Residue replacements in a minibinder against the cyanophage Pam3 baseplate plug gp18 domain

The target was a cyanophage baseplate Pam3 plug gp18 domain-containing protein from unclassified Caudoviricetes.

Target sequence: MLYLPIDKGLIPYTFQTTIGGEDFEFTVKYNARFDFFTMDISKNGQKVMNGDKIVYGRALFETIPDDAAIPKYPITPLSLSGPVERVGWKELSVNVFLVIGDPNG

Starting binder: SYEDAIEYFKNQAKRNDLSEEEYRDGALDLVAYMDDEPFRELKKKAYKKIEKAKTKEEFKKLLLELAKEFLKVLKEAEK

Folding the sequences together gives this model.
Amino acid sequence: MLYLPIDKGLIPYTFQTTIGGEDFEFTVKYNARFDFFTMDISKNGQKVMNGDKIVYGRALFETIPDDAAIPKYPITPLSLSGPVERVGWKELSVNVFLVIGDPNG
Amino acid sequence: SYEDAIEYFKNQAKRNDLSEEEYRDGALDLVAYMDDEPFRELKKKAYKKIEKAKTKEEFKKLLLELAKEFLKVLKEAEK
Repeated sequence: MLYLPIDKGLIPYTFQTTIGGEDFEFTVKYNARFDFFTMDISKNGQKVMNGDKIVYGRALFETIPDDAAIPKYPITPLSLSGPVERVGWKELSVNVFLVIGDPNG
Repeated sequence: SYEDAIEYFKNQAKRNDLSEEEYRDGALDLVAYMDDEPFRELKKKAYKKIEKAKTKEEFKKLLLELAKEFLKVLKEAEK
């Protein structure tokens, strides 16, 4: 299982990764007032999207219509132990991970 | 709750002492917090508007507008 590792102790932070041969820059943020995480995505030094919420079972950045601006493989918050209702501080990097790849083709 | 979050962000928009970044980040957090159902289309529209805004006054106005629009959709969904 391939996933983006997230270190909650470092949030907010920015990191670079290669997905499908393309380089991306992500920023992870956490809103403690409402207990949710967001991701920003940049490609080629240009911000593509800010503040996409990490939601169980929903591929990140799916609202962006330009397929060339996002990774070729979906990044989906998933649990090895079955669905959860939310992805808050207690869930992320504990039983919910940002899985890279096509769970549905 | 969604209504509590919307009220919080509406109050943030009514302040006159926030920075451009604070108004912008508030709009992003409001939009991100709302789940796709029933807010999917409003969220898509909102992200585009946030990307196009350039000034503090534009972000402040946009944050208030979005808070009102999300509340309207929320109330309709509760019927």

All the structures and binding outcomes described here were computed, and none was measured.

1. The first mutant, Tyr8→Asp, was predicted to bind more weakly than its parent, the starting design. Tyr8, on the binder's first helix, had packed against Arg33 and Phe34 in a target loop, and without it the binder could not be placed with confidence. A carboxylate might seem a natural partner for an arginine, but aspartate is short and offers little surface to a phenyl ring. The tyrosine's broad face probably suited this pair of residues better.

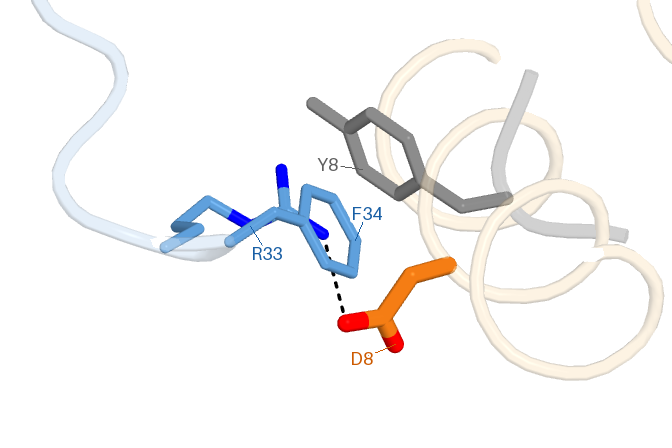
Binder Tyr8→Asp beside target Arg33 and Phe34, with the old side chain in gray, the new one in orange and target residues in blue. The close-ups each come from a single predicted structure, whose polar contacts are dashed; the text counts only contacts that most of the models share.

2. Leu28→Phe and Tyr33→Ala, made together on the second helix, gave a predicted loss. In the parent, Leu28 lay against target Asn50, while Tyr33 packed on target Phe34 and Phe36 and made a backbone hydrogen bond with Lys53. The mutant had no reliable binding mode. Alanine may have left the phenylalanines uncovered, or the new ring may have fitted poorly beside Asn50, but the two effects could not be separated.

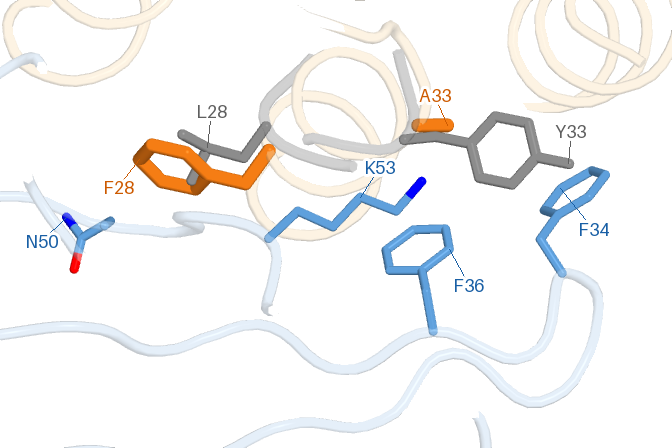
Binder Tyr33→Ala and Leu28→Phe with target Phe34, Phe36, Asn50 and Lys53.

3. With Ala32→Gln, the binder was predicted to bind much more weakly. Ala32, also on the second helix, only grazed target Phe36, Thr38, Gly51 and Lys53, and the glutamine version found no well-defined position on the target. Light contact with several neighbors need not mean spare room. The methyl group probably marked a point of close approach, where a longer polar side chain would hold the surfaces apart.

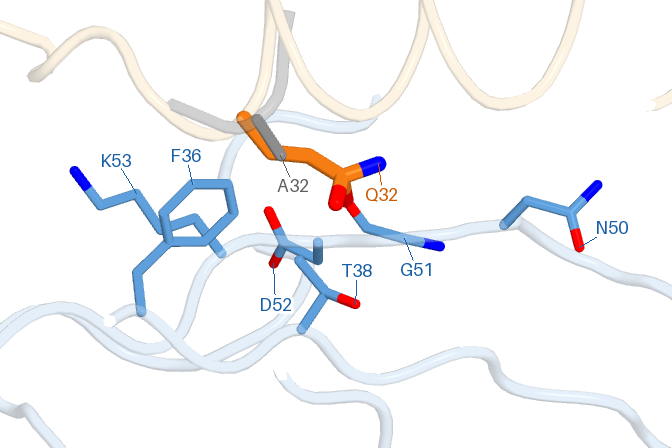
Binder Ala32→Gln among target Phe36, Thr38, Asn50, Gly51, Asp52 and Lys53.

4. Pairing Tyr8→Leu with Asp36→Gln brought a large predicted loss and left the docking uncertain. The first replacement removed the ring that had rested on target Arg33 and Phe34. The second neutralized a binder loop residue that had packed on target Arg58 and formed a salt bridge with it. Asp36 also lay near the like charge of target Glu62, but any relief of that repulsion evidently did not make up for the costs. This mutant alone could not show which replacement mattered more.

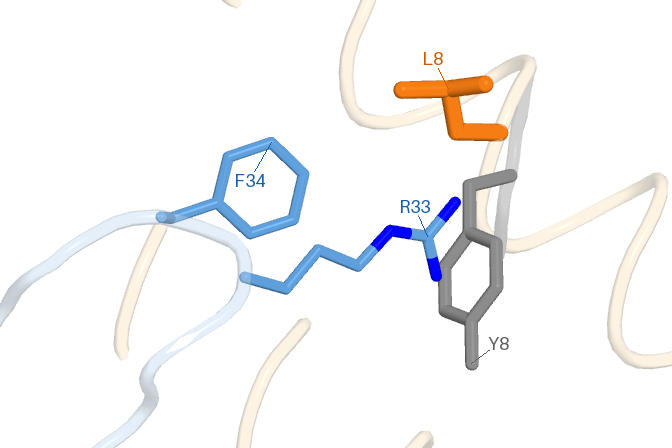
Binder Tyr8→Leu next to target Arg33 and Phe34.

5. Arg24→Leu with Asp35→Glu left predicted binding essentially unchanged, and the parent was retained. Arg24, on the second helix, had only brushed target Asn50, and leucine made no consistent contact there. In the binder's loop, Glu35 kept the salt bridge that aspartate had made with target Lys53 and added packing against Lys53 and Val55. The extra methylene thus seemed to be accommodated, although the new contacts brought the pair no net benefit.

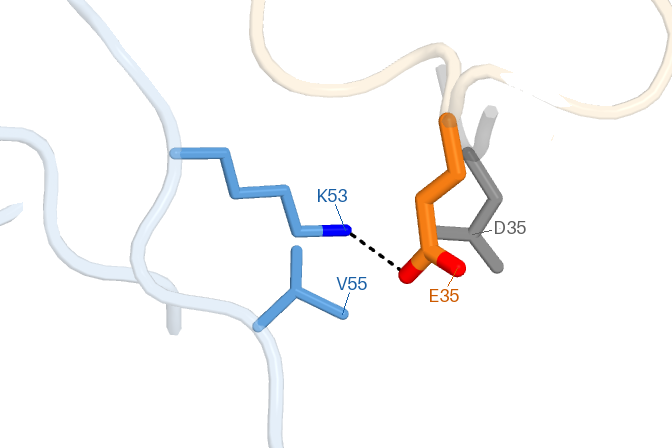
Binder Asp35→Glu with target Lys53 and Val55.

6. The Ala32→Trp mutant was predicted to bind far more weakly. Alanine's light contacts with target Phe36, Thr38, Gly51 and Lys53 gave way to a complex with no dependable geometry. An indole can bury a great deal of surface when there is a pocket to receive it. Here, as with glutamine, the likelier reading was that the side chain did not fit between the helix and the target.

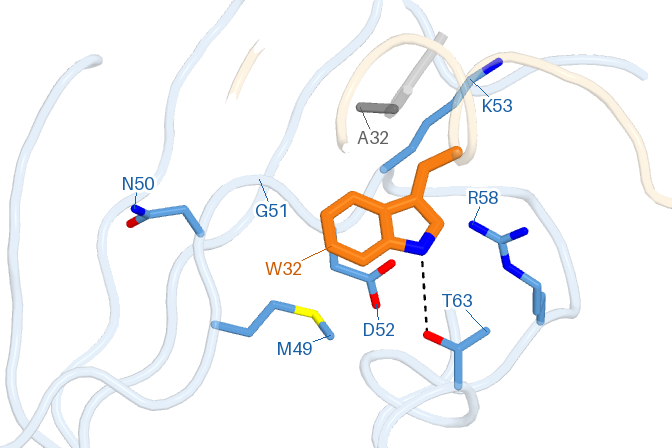
Binder Ala32→Trp with target Met49, Asn50, Gly51, Asp52, Lys53, Arg58 and Thr63.

7. A large predicted loss followed Ala32→Val combined with Lys44→Arg. Lys44, on the third helix, had made only glancing contact with target Thr63, and arginine preserved its charge. Valine is a modest step up from alanine, but it branches close to the backbone and is less favorable in a helix. Given the earlier results at position 32, crowding near target Phe36 and Gly51 was the more plausible cause, though the mutant's placement was unresolved and the arginine could have contributed.

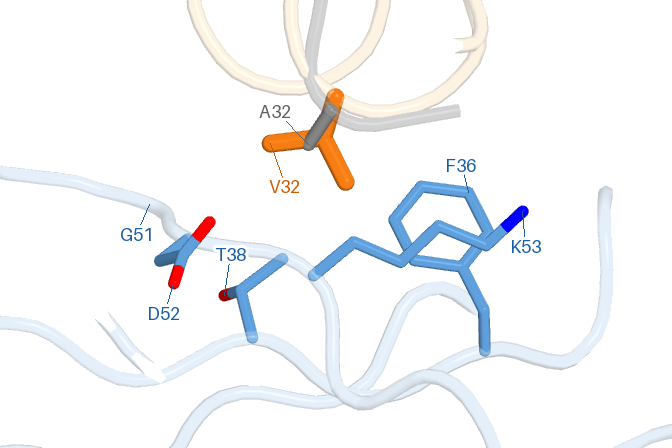
Binder Ala32→Val near target Phe36, Thr38, Gly51, Asp52 and Lys53.

8. Tyr33→Asn, on its own, was predicted to weaken binding. The parent's packing on target Phe34 and Phe36 was not replaced by any trustworthy arrangement. Asparagine is short, polar and a poor helix former, so it probably covered little of those rings. Together with the earlier mutant containing alanine here, this suggested that position 33 needed a reasonably large nonpolar surface.

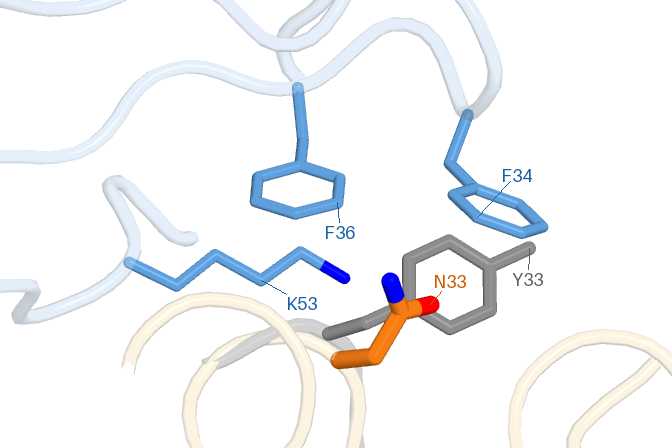
Binder Tyr33→Asn facing target Phe34, Phe36 and Lys53.

9. The mutant carrying Ala32→Gly and Asp36→Asn was predicted to bind much more weakly, and it did not settle convincingly on the target. Crowding could not explain this result. Glycine removed the methyl group that had touched target Phe36, Thr38, Gly51 and Lys53, and may also have loosened the helix. Asparagine kept roughly the shape of Asp36 but lacked the charge for its salt bridge with target Arg58. Either change, or both, could have been responsible.

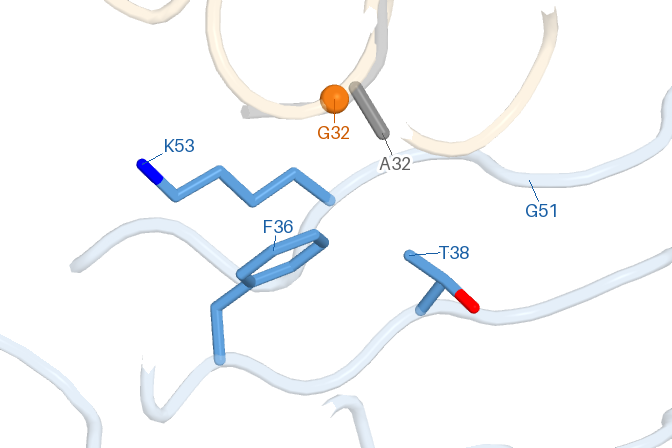
Binder Ala32→Gly, laid onto the parent's pose, with target Phe36, Thr38, Gly51 and Lys53.

10. Tyr8→Leu, now without a second replacement, gave a large predicted loss. No credible pose remained in place of the one in which tyrosine met target Arg33 and Phe34. Leucine was therefore sufficient to produce a loss like that in mutant 4, which left the cost of neutralizing Asp36 unknown. Hydrophobicity alone apparently did not satisfy this site, perhaps because a branched aliphatic group cannot lie against its partners as a flat ring can. The contacts did not explain why leucine fared worse than aspartate.

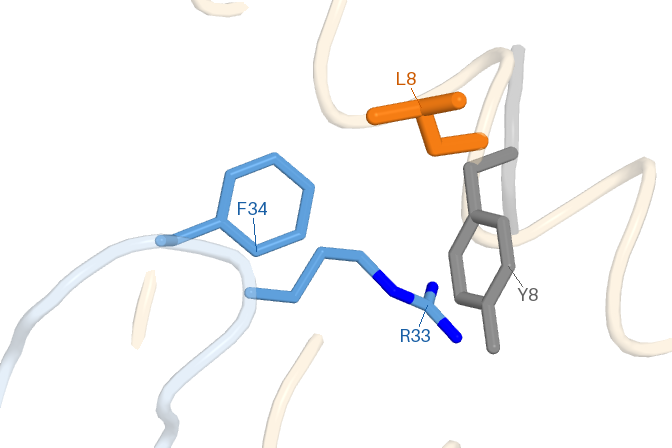
Binder Tyr8→Leu alongside target Arg33 and Phe34.

11. For Ala32→Tyr, the prediction was much weaker binding. The binder again lost its defined seat over target Phe36, Thr38, Gly51 and Lys53. Polar, branched and aromatic side chains had now all fared badly here, which pointed to limited space more than to a particular chemistry. Alanine probably worked because it was small and also supported the helix.

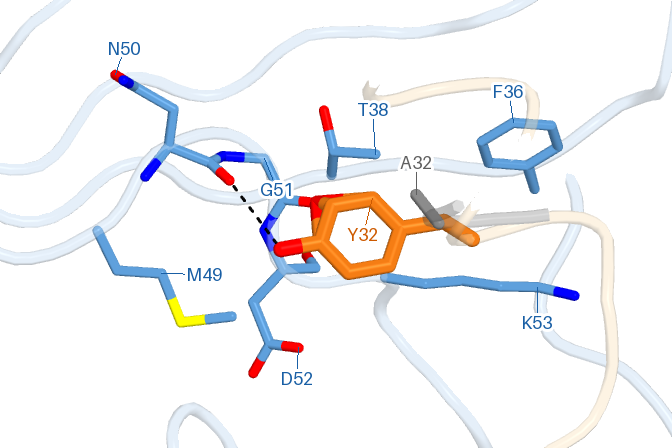
Binder Ala32→Tyr with target Phe36, Thr38, Met49, Asn50, Gly51, Asp52 and Lys53.

12. Tyr8→Phe together with Lys43→Val was predicted to bind more weakly. Phenylalanine retained the ring that had packed on target Arg33 and Phe34, and valine removed a positive charge on the third helix that had sat near target Arg58. Both looked mild or even helpful chemically, yet the binder's orientation became uncertain. The tyrosine hydroxyl may have mattered, or valine may have disturbed its helix; the parent's contacts offered no clear explanation.

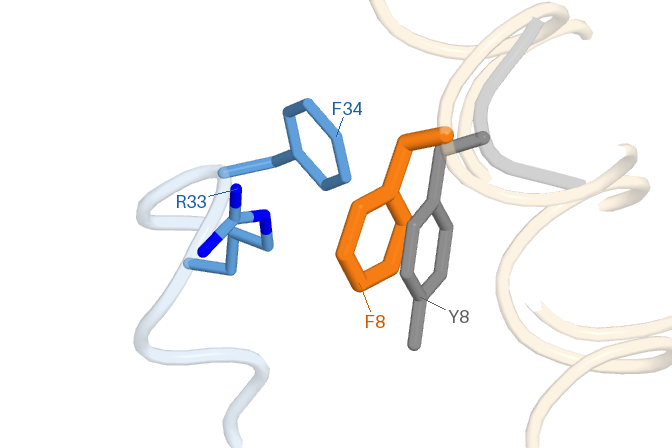
Binder Tyr8→Phe with target Arg33 and Phe34.

13. Tyr33→Met was predicted to bind more tightly, and this mutant became the parent. Methionine kept the packing on target Phe34 and Phe36. The backbone hydrogen bond with target Lys53 disappeared, as did a hydrogen bond from binder Tyr47 to the backbone of target Gly51, so the gain came despite lost polar contacts. A flexible thioether side chain often packs well against aromatic rings and may have fitted these more comfortably than tyrosine. Unlike alanine or asparagine, it also had the length and nonpolar surface to cover them.

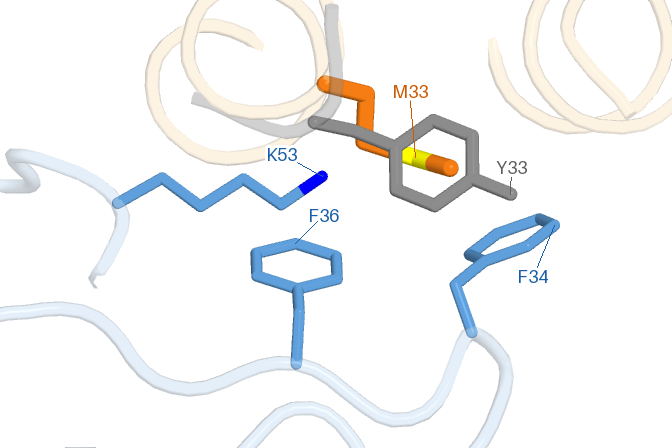
Binder Tyr33→Met with target Phe34, Phe36 and Lys53.

14. Tyr47→Arg, in the Met33 parent, produced a predicted gain and was carried forward. Tyr47, on the third helix, had been left simply packing against target Met49. Arginine preserved that packing and added hydrogen bonds to the backbone of target Asn50 and Gly51. Its long aliphatic stem and terminal donors probably suited a site with a methionine beside accessible loop carbonyls. Elsewhere, binder Arg24 came close to the like charge of target Lys29, which did not cancel the gain.

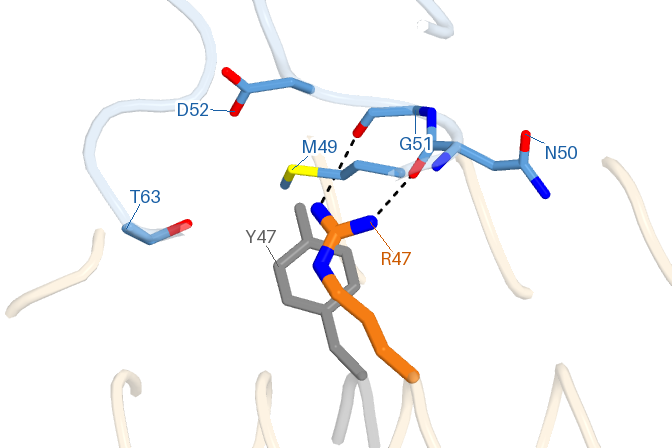
Binder Tyr47→Arg with target Met49, Asn50, Gly51, Asp52 and Thr63.

15. With Ser1→Gly and Asp25→Glu added, the binder was predicted to bind more tightly, and both replacements passed into the new parent. Neither serine nor glycine at the N-terminus made lasting contact with the target. Position 25, on the second helix, formed a salt bridge with target Lys29 both before and after. Glutamate's longer reach and greater helix preference may have helped, but the contacts were essentially the same and neither replacement was tested alone.

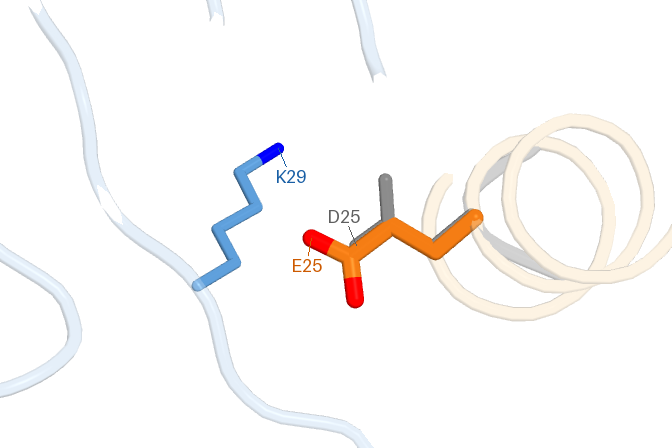
Binder Asp25→Glu opposite target Lys29.

16. Combining Arg24→Tyr with Arg47→Lys resulted in a large predicted loss, with no secure placement of the binder. Tyrosine removed the like charge near target Lys29 but introduced a bulky ring. Lysine kept the charge at position 47, yet its amine may have been unable to reproduce the guanidinium's hydrogen bonds to the backbone of target Asn50 and Gly51. That was an attractive explanation, although a contribution from Tyr24 could not be excluded.

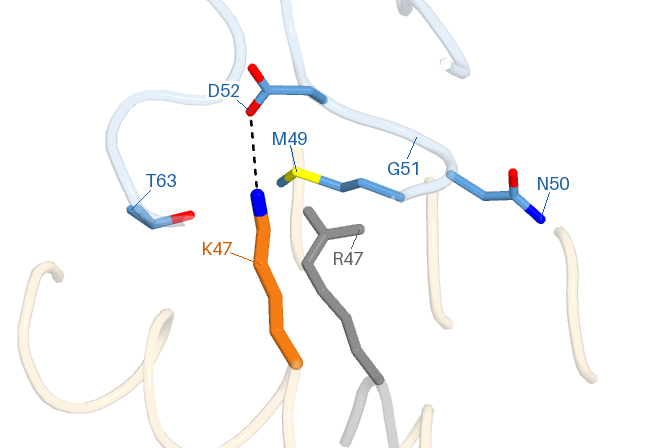
Binder Arg47→Lys with target Met49, Asn50, Gly51, Asp52 and Thr63.

17. Arg47→Val alone was predicted to bind far more weakly, and its modelled position was unreliable. Valine had no side-chain donor for the backbone of target Asn50 and Gly51, and was probably too short to keep the packing on Met49. Since tyrosine had been tolerated here even after losing its hydrogen bond, reach and packing seemed to matter as well as polar bonding.

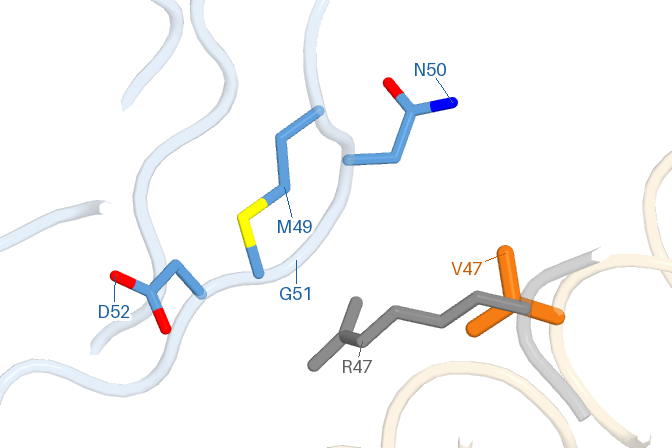
Binder Arg47→Val near target Met49, Asn50, Gly51 and Asp52.

The best design overall was mutant 15, carrying Ser1→Gly, Asp25→Glu, Tyr33→Met and Tyr47→Arg. It was predicted to bind far more tightly than the starting design, and its interface was modelled with confidence.

Final binder: GYEDAIEYFKNQAKRNDLSEEEYREGALDLVAMMDDEPFRELKKKARKKIEKAKTKEEFKKLLLELAKEFLKVLKEAEK

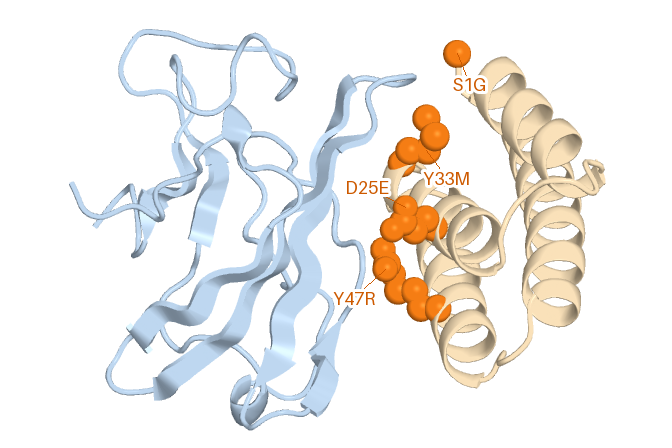
The whole final complex, with the target in pale blue, the binder in pale orange and the side chains that differ from the start as orange spheres.

The predictions favored a binder that covered target Phe34 and Phe36 with well-fitted nonpolar surface. Binder Ala5, Tyr8 and Phe9 gathered around Phe34, with Tyr8 also meeting target Arg33, and no mutant replacing that tyrosine matched its parent. Position 33 did best with methionine against both rings, and position 32 with alanine. At target Met49, Asn50 and Gly51, the preference was for arginine at binder position 47, long enough to pack and able to donate hydrogen bonds to the backbone.

Around these positions, the favored design paired binder Glu25 with target Lys29 and Asp36 with Arg58, while Leu28 packed on Asn50 and Asp29 hydrogen-bonded to Asn31, though the value of these contacts was never isolated. Like charges persisted near binder Arg24, Asp36 and Lys43, and no mutant that removed one gave a predicted gain. The predictions argued most clearly against enlarging Ala32, giving up the ring at position 8, or placing a short side chain at position 33 or 47.